# Reading a nanobody's interface with enoyl-CoA hydratase

The starting design is a 115-residue nanobody (VHH), modelled with its loops and one framework face against a bacterial enoyl-CoA hydratase. All structures and outcomes here come from computation, and none has been checked in the laboratory.

Target sequence: MRIATRSLKYGFPIARTLGNCLSAATLARLVGLLGEATVIDMLYTSRLIEADEALRIGLVNEVVEDHEAVVARSDALARQIAGHAPLTLRVTKELLRRLRHRLPVVDDDDLIGMVYTSADFKEGMAAFLEKRKPNWQGR

Starting nanobody: QVQLVESGGGLVQAGGSLRLSCAASGFTFSSGNFYWYRQAPGKEREWVAAIIVFFDITEYADSVKGRFTISRDNAKNTVYLQMNSLKPEDTAVYYCYVWPYDGYWGQGTQVTVSA

Numbering runs sequentially along each chain, not by an antibody scheme. The binder's CDR2 lies against target R2, Y10 and the helix bearing L30 and L33. CDR3 follows the target from K9 to L18, CDR1 meets Y10 and N20, and the framework covers helical residues from Y116 to F128.

Substitutions always refer to the binder. Each variant is built from, and compared with, the working design, meaning the best one so far.

## CDR1 and its neighbors

Problem: In CDR1, S31 rests against target Y10, and Y35 hydrogen-bonds to target N20. How would binding shift if the binder took on S31→K + Y35→K?

Solution: It would probably weaken sharply, and the model finds no reliable bound arrangement. Two lysines may be poorly tolerated facing a target already carrying K9 and R16, though neither can be blamed alone.

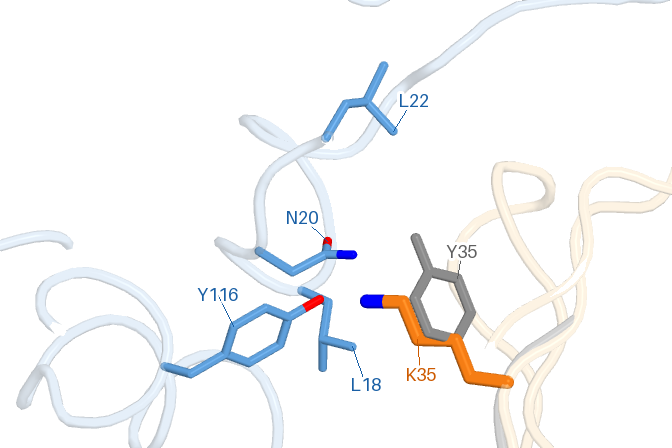
Y35→K, overlaid on the earlier pose near target L18, N20, L22 and Y116, with the old side chain gray, the new one orange and target residues blue. Only one of the repeated predictions is pictured each time, with dashes for its possible hydrogen bonds; the discussion ignores those that don't recur across predictions.

Problem: Besides the bond from Y35 to target N20, I57 in CDR2 touches target R29, and Y97 in CDR3 touches target L18. Describe the change in predicted affinity resulting from Y35→Q + I57→Y + Y97→I.

Solution: Predicted affinity falls steeply, with no dependable placement on the target. Both variants so far remove the ring of Y35, a possible common cause that neither isolates.

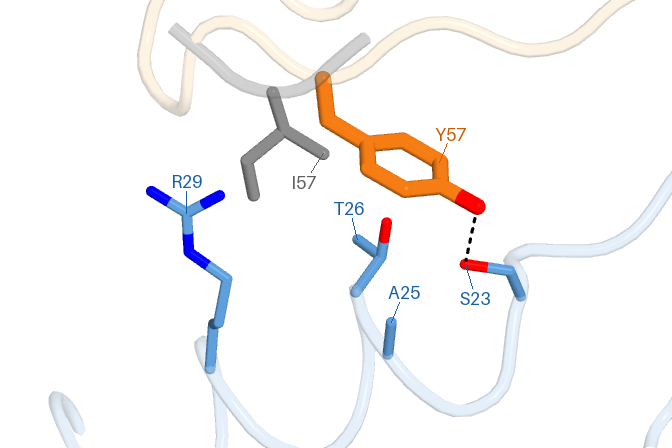
I57→Y beside target S23, A25, T26 and R29.

Problem: N33 in CDR1 only grazes target Y10, G11 and F12. Weaker or stronger: the binder with N33→G?

Solution: Much weaker, by prediction, and the complex no longer settles convincingly. Such light contacts do not explain the loss. Asparagine may support the loop's shape, which flexible glycine could loosen.

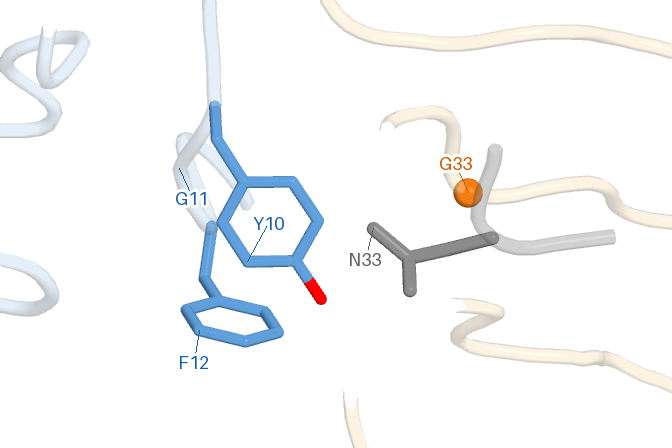
N33→G near target Y10, G11 and F12.

## CDR3 and the target's G11 to L18 stretch

Problem: F54 in CDR2 contacts target R2, Y10, L59 and V60. In CDR3, W99 covers target G11 through I14, and D102 forms a salt bridge with target R16. How would binding shift with F54→L + W99→M + D102→P?

Solution: It would probably not shift much, and the starting design stays. L54 keeps R2, Y10 and L59, M99 keeps P13 and I14, and P102 just brushes T17. The two large rings and the salt bridge seem dispensable, unless gains and losses cancel.

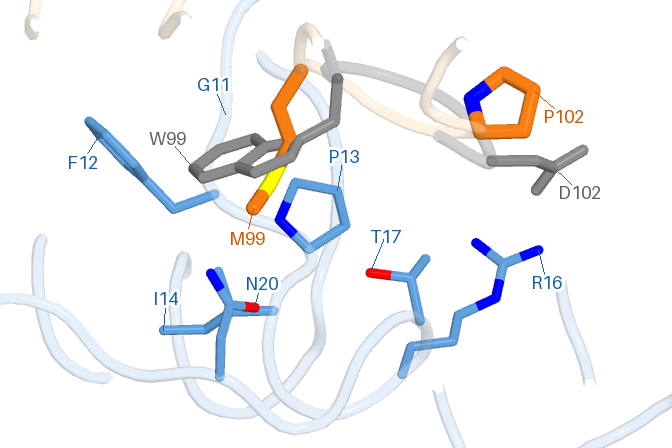
W99→M + D102→P along target G11 to I14, R16 and T17.

Problem: Y97 lies against target L18, and W99 against target G11 through I14. Describe the change in predicted affinity resulting from Y97→L + W99→Q.

Solution: Predicted affinity rises, and this becomes the working design. L97 reaches both L18 and F128, while Q99 touches L18 and hydrogen-bonds to T17. Binder N33 also settles against F12. A slimmer polar side chain may suit the surroundings of T17, but this variant cannot divide the credit.

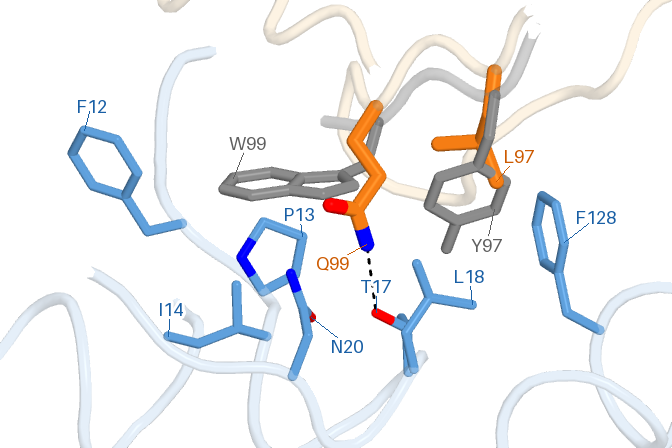
Y97→L + W99→Q among target P13, I14, T17, L18 and F128.

Problem: L97 now contacts target L18 and F128. Weaker or stronger: the binder with L97→Y, which restores the tyrosine?

Solution: Neither, in the model, so L97 stays. Y97 keeps L18 but gives up F128, while binder Y37 trades M125 for L18 and Y116. Since the reversal costs little, the preceding gain probably comes from Q99.

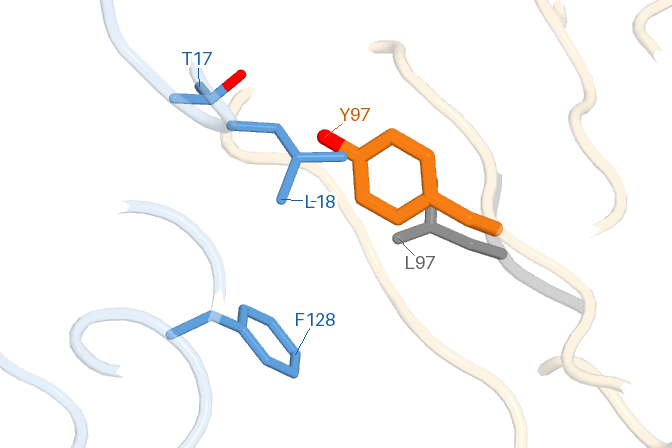
L97→Y beside target T17, L18 and F128.

## CDR2 and the flanks of CDR3

Problem: E59 in CDR2 hydrogen-bonds to target S23 and T26, and Y104 in CDR3 skims target F128. How would binding shift with E59→D + Y104→L?

Solution: It would probably stay about level, and neither substitution is kept. D59 still bonds to S23 and T26, though no longer to the S23 backbone, and L104 makes no lasting contact. A shorter carboxylate apparently still serves these hydroxyl groups.

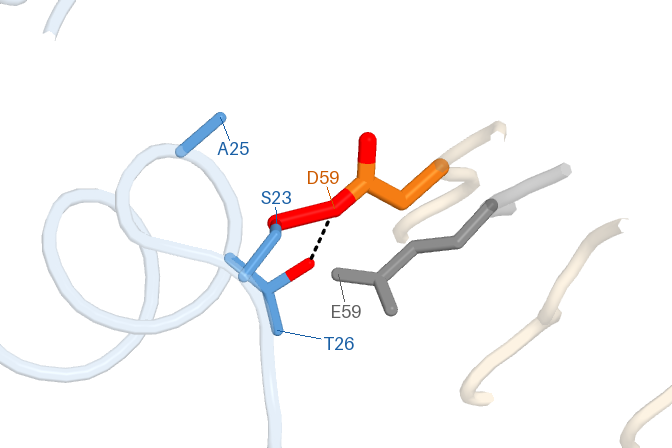
E59→D near target S23, A25 and T26.

Problem: N33 now hydrogen-bonds to target Y10 and the G11 backbone, and both N33 and CDR2's I52 touch target F12. Nearby F55 sits among target R2, Y10, L30, L33 and L59, with a backbone bond to R29. Describe the change in predicted affinity resulting from N33→D + I52→F + F55→D.

Solution: Predicted affinity drops heavily, and no trustworthy complex emerges. Burying a carboxylate among leucines is likely costly, though crowding by F52 or the new charge at 33 could contribute.

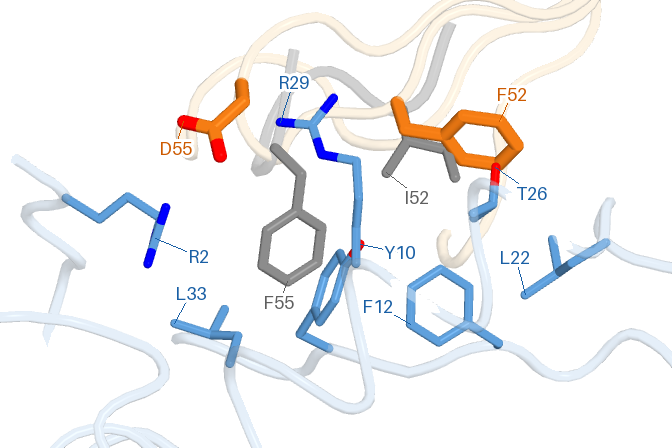
I52→F + F55→D, overlaid on the earlier pose near target R2, Y10, F12, R29 and L33.

Problem: In CDR3, L97 touches target L18 and F128, while G103 scarcely meets F128. Weaker or stronger: the binder with L97→A + G103→A?

Solution: Neither, as predicted, and the working design stands. A97 loses steady contact, but A103 picks up L18. Either the new methyl group compensates or position 97 contributes little.

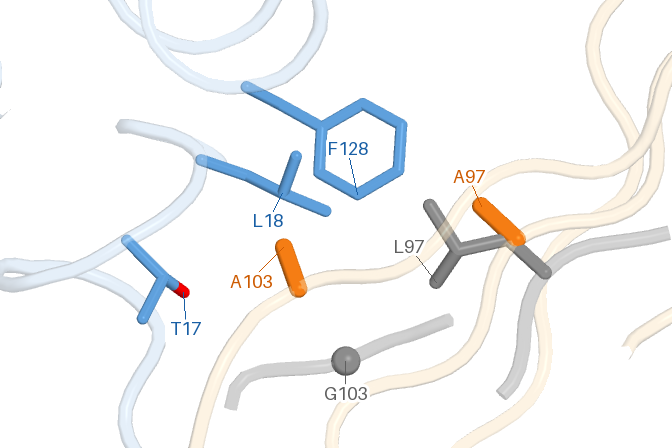
L97→A + G103→A near target T17, L18 and F128.

Problem: The ring of F55 nestles among target R2, Y10, L30, L33 and L59. How would binding shift with F55→Q alone?

Solution: It would likely weaken greatly, with the model unable to dock the binder convincingly. This isolates position 55. Even an uncharged polar side chain seems a poor replacement for a ring in this leucine-lined pocket.

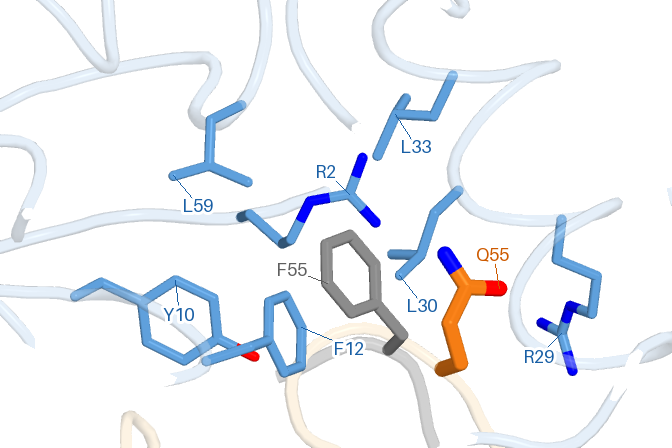
F55→Q, overlaid on the earlier pose among target Y10, L30, L33 and L59.

Problem: I52 contacts target F12, F54 contacts target R2, Y10, L59 and V60, and L97 contacts target L18 and F128. Describe the change in predicted affinity resulting from I52→L + F54→L + L97→Y.

Solution: Predicted affinity rises, and all three are carried forward. L52 lightly touches Y10, F12 and T26, L54 loses V60, and Y97 retains L18. Framework Y37 gains L18 and a hydrogen bond to Y116. L97→Y alone was neutral, which points toward the CDR2 pair, perhaps through a better fit that the contacts do not reveal.

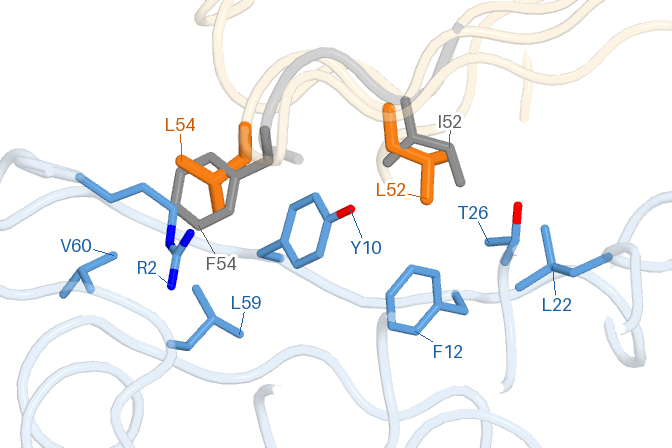
I52→L + F54→L near target R2, Y10, F12, T26 and L59.

Problem: L52 grazes target Y10, F12 and T26, F55 fills the leucine-lined pocket, and Y97 meets target L18. Weaker or stronger: the binder with L52→T + F55→Y + Y97→W?

Solution: Far weaker, the model predicts, with no credible bound position. Two hydroxyl groups enter a largely nonpolar region while position 97 grows bulkier, and any of these could be responsible.

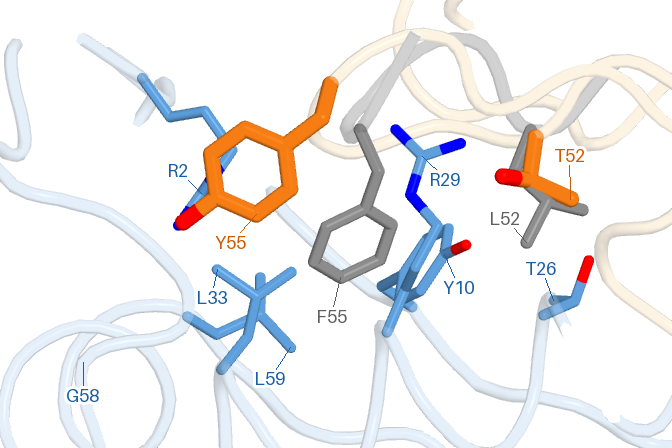
L52→T + F55→Y, overlaid on the earlier pose near target Y10, T26, R29, L33 and L59.

## The CDR3 tip and the patch around target Y10

Problem: P100 in CDR3 has no persistent contact with the target. How would binding shift with P100→L?

Solution: It would probably strengthen, and L100 joins the working design. The leucine only brushes P13, but neighboring Y101 leaves K9 to lie against R16 and form a new hydrogen bond with it. Removing proline's backbone constraint may let the loop position Y101 better.

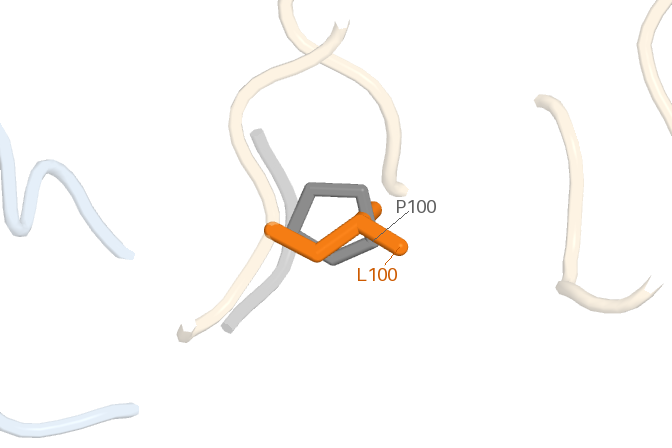
P100→L, with no target residue close enough to be drawn.

Problem: F55 still contacts target R2, Y10, L30, L33 and L59. Describe the change in predicted affinity resulting from F55→Y by itself.

Solution: Predicted affinity falls. Y55 keeps those partners, adds L34 and hydrogen-bonds to the L59 backbone, so the contacts alone would suggest a gain. Stripping water from the hydroxyl may cost more than the bond repays, consistent with the other polar replacements here.

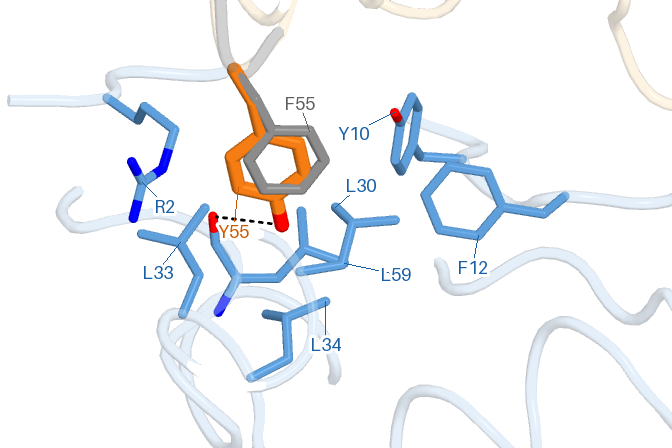
F55→Y among target Y10, L30, L33, L34 and L59.

Problem: L54 now reaches target R2, Y10, L59 and V60. Q99 touches target P13 and I14 and bonds to T17, while L100 skims P13. Weaker or stronger: the binder with L54→F + Q99→H + L100→I?

Solution: Weaker, by prediction. F54 has the same partners, H99 keeps the T17 bond, and I100 grazes P13 and L48. Binder Y101, however, loses its new hydrogen bond to R16. A shift in CDR3 is plausible, but no single substitution is isolated.

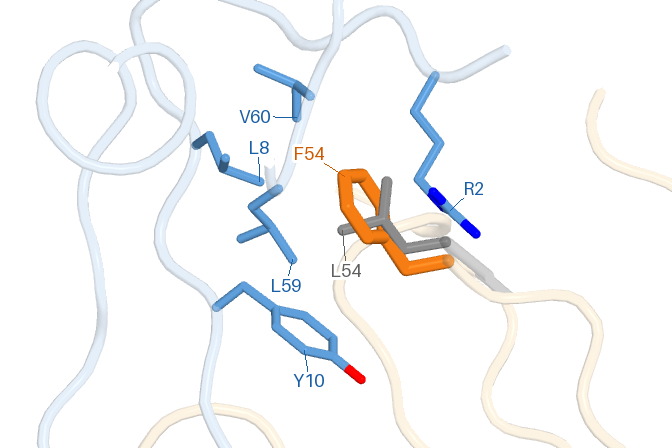
L54→F beside target R2, L8, Y10, L59 and V60.

Problem: L54 lies against target R2, Y10, L59 and V60, and Y97 against target L18. How would binding shift with L54→N + Y97→W?

Solution: It would likely weaken a great deal. N54 holds only Y10, and neighboring F55 loses R2, while W97 still meets L18. An amide probably cannot replace leucine against L59 and V60, although tryptophan's bulk may share the blame.

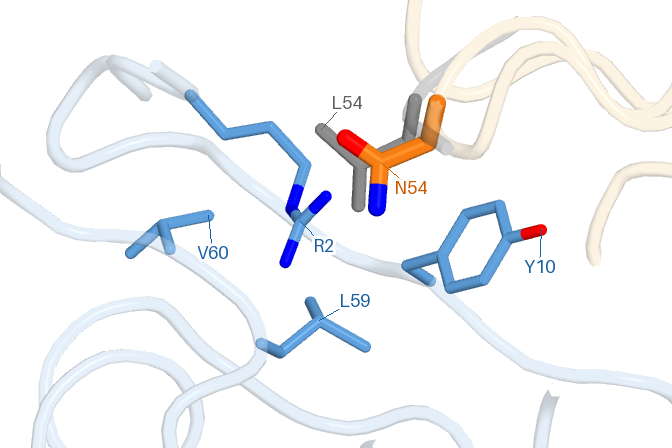
L54→N beside target R2, Y10, L59 and V60.

Problem: N33 bonds to target Y10 and the G11 backbone, Y35 now only skims target I14, N20 and L22, and L54 covers the patch at target L59 and V60. Describe the change in predicted affinity resulting from N33→M + Y35→L + L54→D.

Solution: Predicted affinity plunges, leaving no reliable model of the complex. Methionine cannot reproduce asparagine's hydrogen bonds, and aspartate puts charge against nonpolar residues. Either could matter, as could losing Y35.

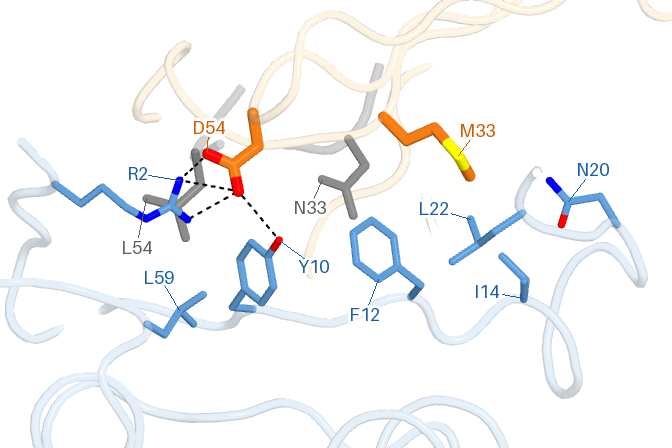
N33→M + L54→D, from a variant that also carries Y35→L, near target R2, Y10, F12 and L59.

Problem: Q99 rests against target P13 and I14 and hydrogen-bonds to T17. Weaker or stronger: the binder with Q99→F?

Solution: Weaker, in the model. F99 keeps P13 and I14 but cannot bond to T17, and binder Y101 again loses its added bond to R16. Glutamine may suit this site by being both polar and flexible, since histidine kept the T17 bond yet appeared in a poorer variant.

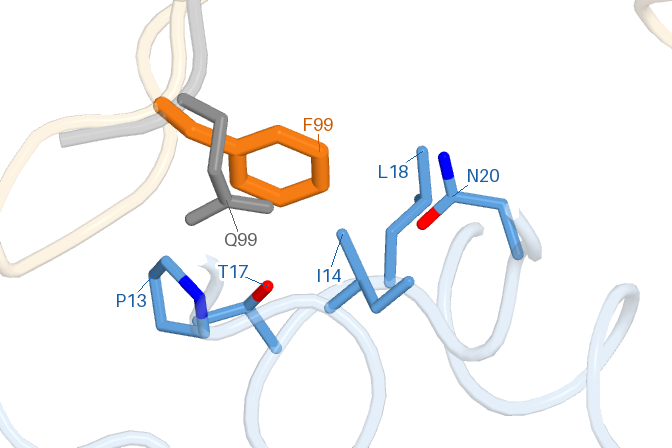
Q99→F near target P13, I14, T17, L18 and N20.

## The whole interface

The best design overall carries I52→L + W99→Q + F54→L + P100→L, with position 97 back to tyrosine. Its predicted binding is far better than that of the start, and the modelled interface is moderately confident.

Final nanobody: QVQLVESGGGLVQAGGSLRLSCAASGFTFSSGNFYWYRQAPGKEREWVAAILVLFDITEYADSVKGRFTISRDNAKNTVYLQMNSLKPEDTAVYYCYVQLYDGYWGQGTQVTVSA

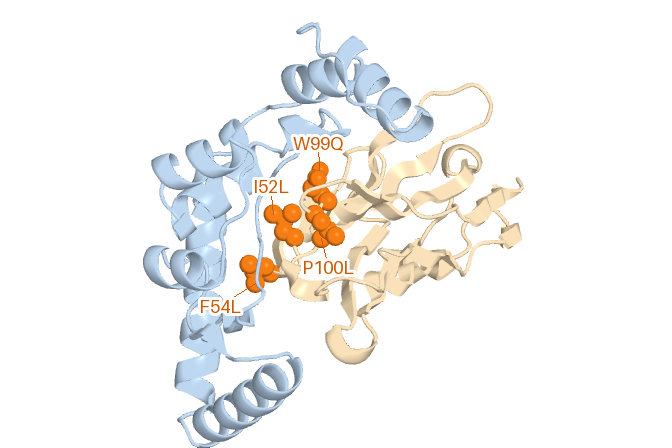
The final complex, with the target pale blue, the binder pale orange and side chains that differ from the start as orange spheres.

## What this target wants

The predictions favor a nonpolar CDR2 anchor: phenylalanine at 55 among target L30, L33 and L59, with leucines at 54 and 52 beside Y10 and F12. They also favor asparagine at 33, bonding to target Y10 and G11. In CDR3 they prefer glutamine at 99 for target T17, and leucine over proline at 100, with Y101 engaging target R16.

Binder Y37, W47 and W105 cover target L18 and the Y116 to F128 surface, but are never varied. Position 97 appears to accept tyrosine or leucine, and 59 either acidic residue. The D102 salt bridge may be optional.

The predictions argue against polar or charged side chains at 55 and probably 54, glycine at 33, and phenylalanine or tryptophan at 99. Replacing Y35 or placing tryptophan at 97 also looks risky, although those substitutions appear only in combination with others.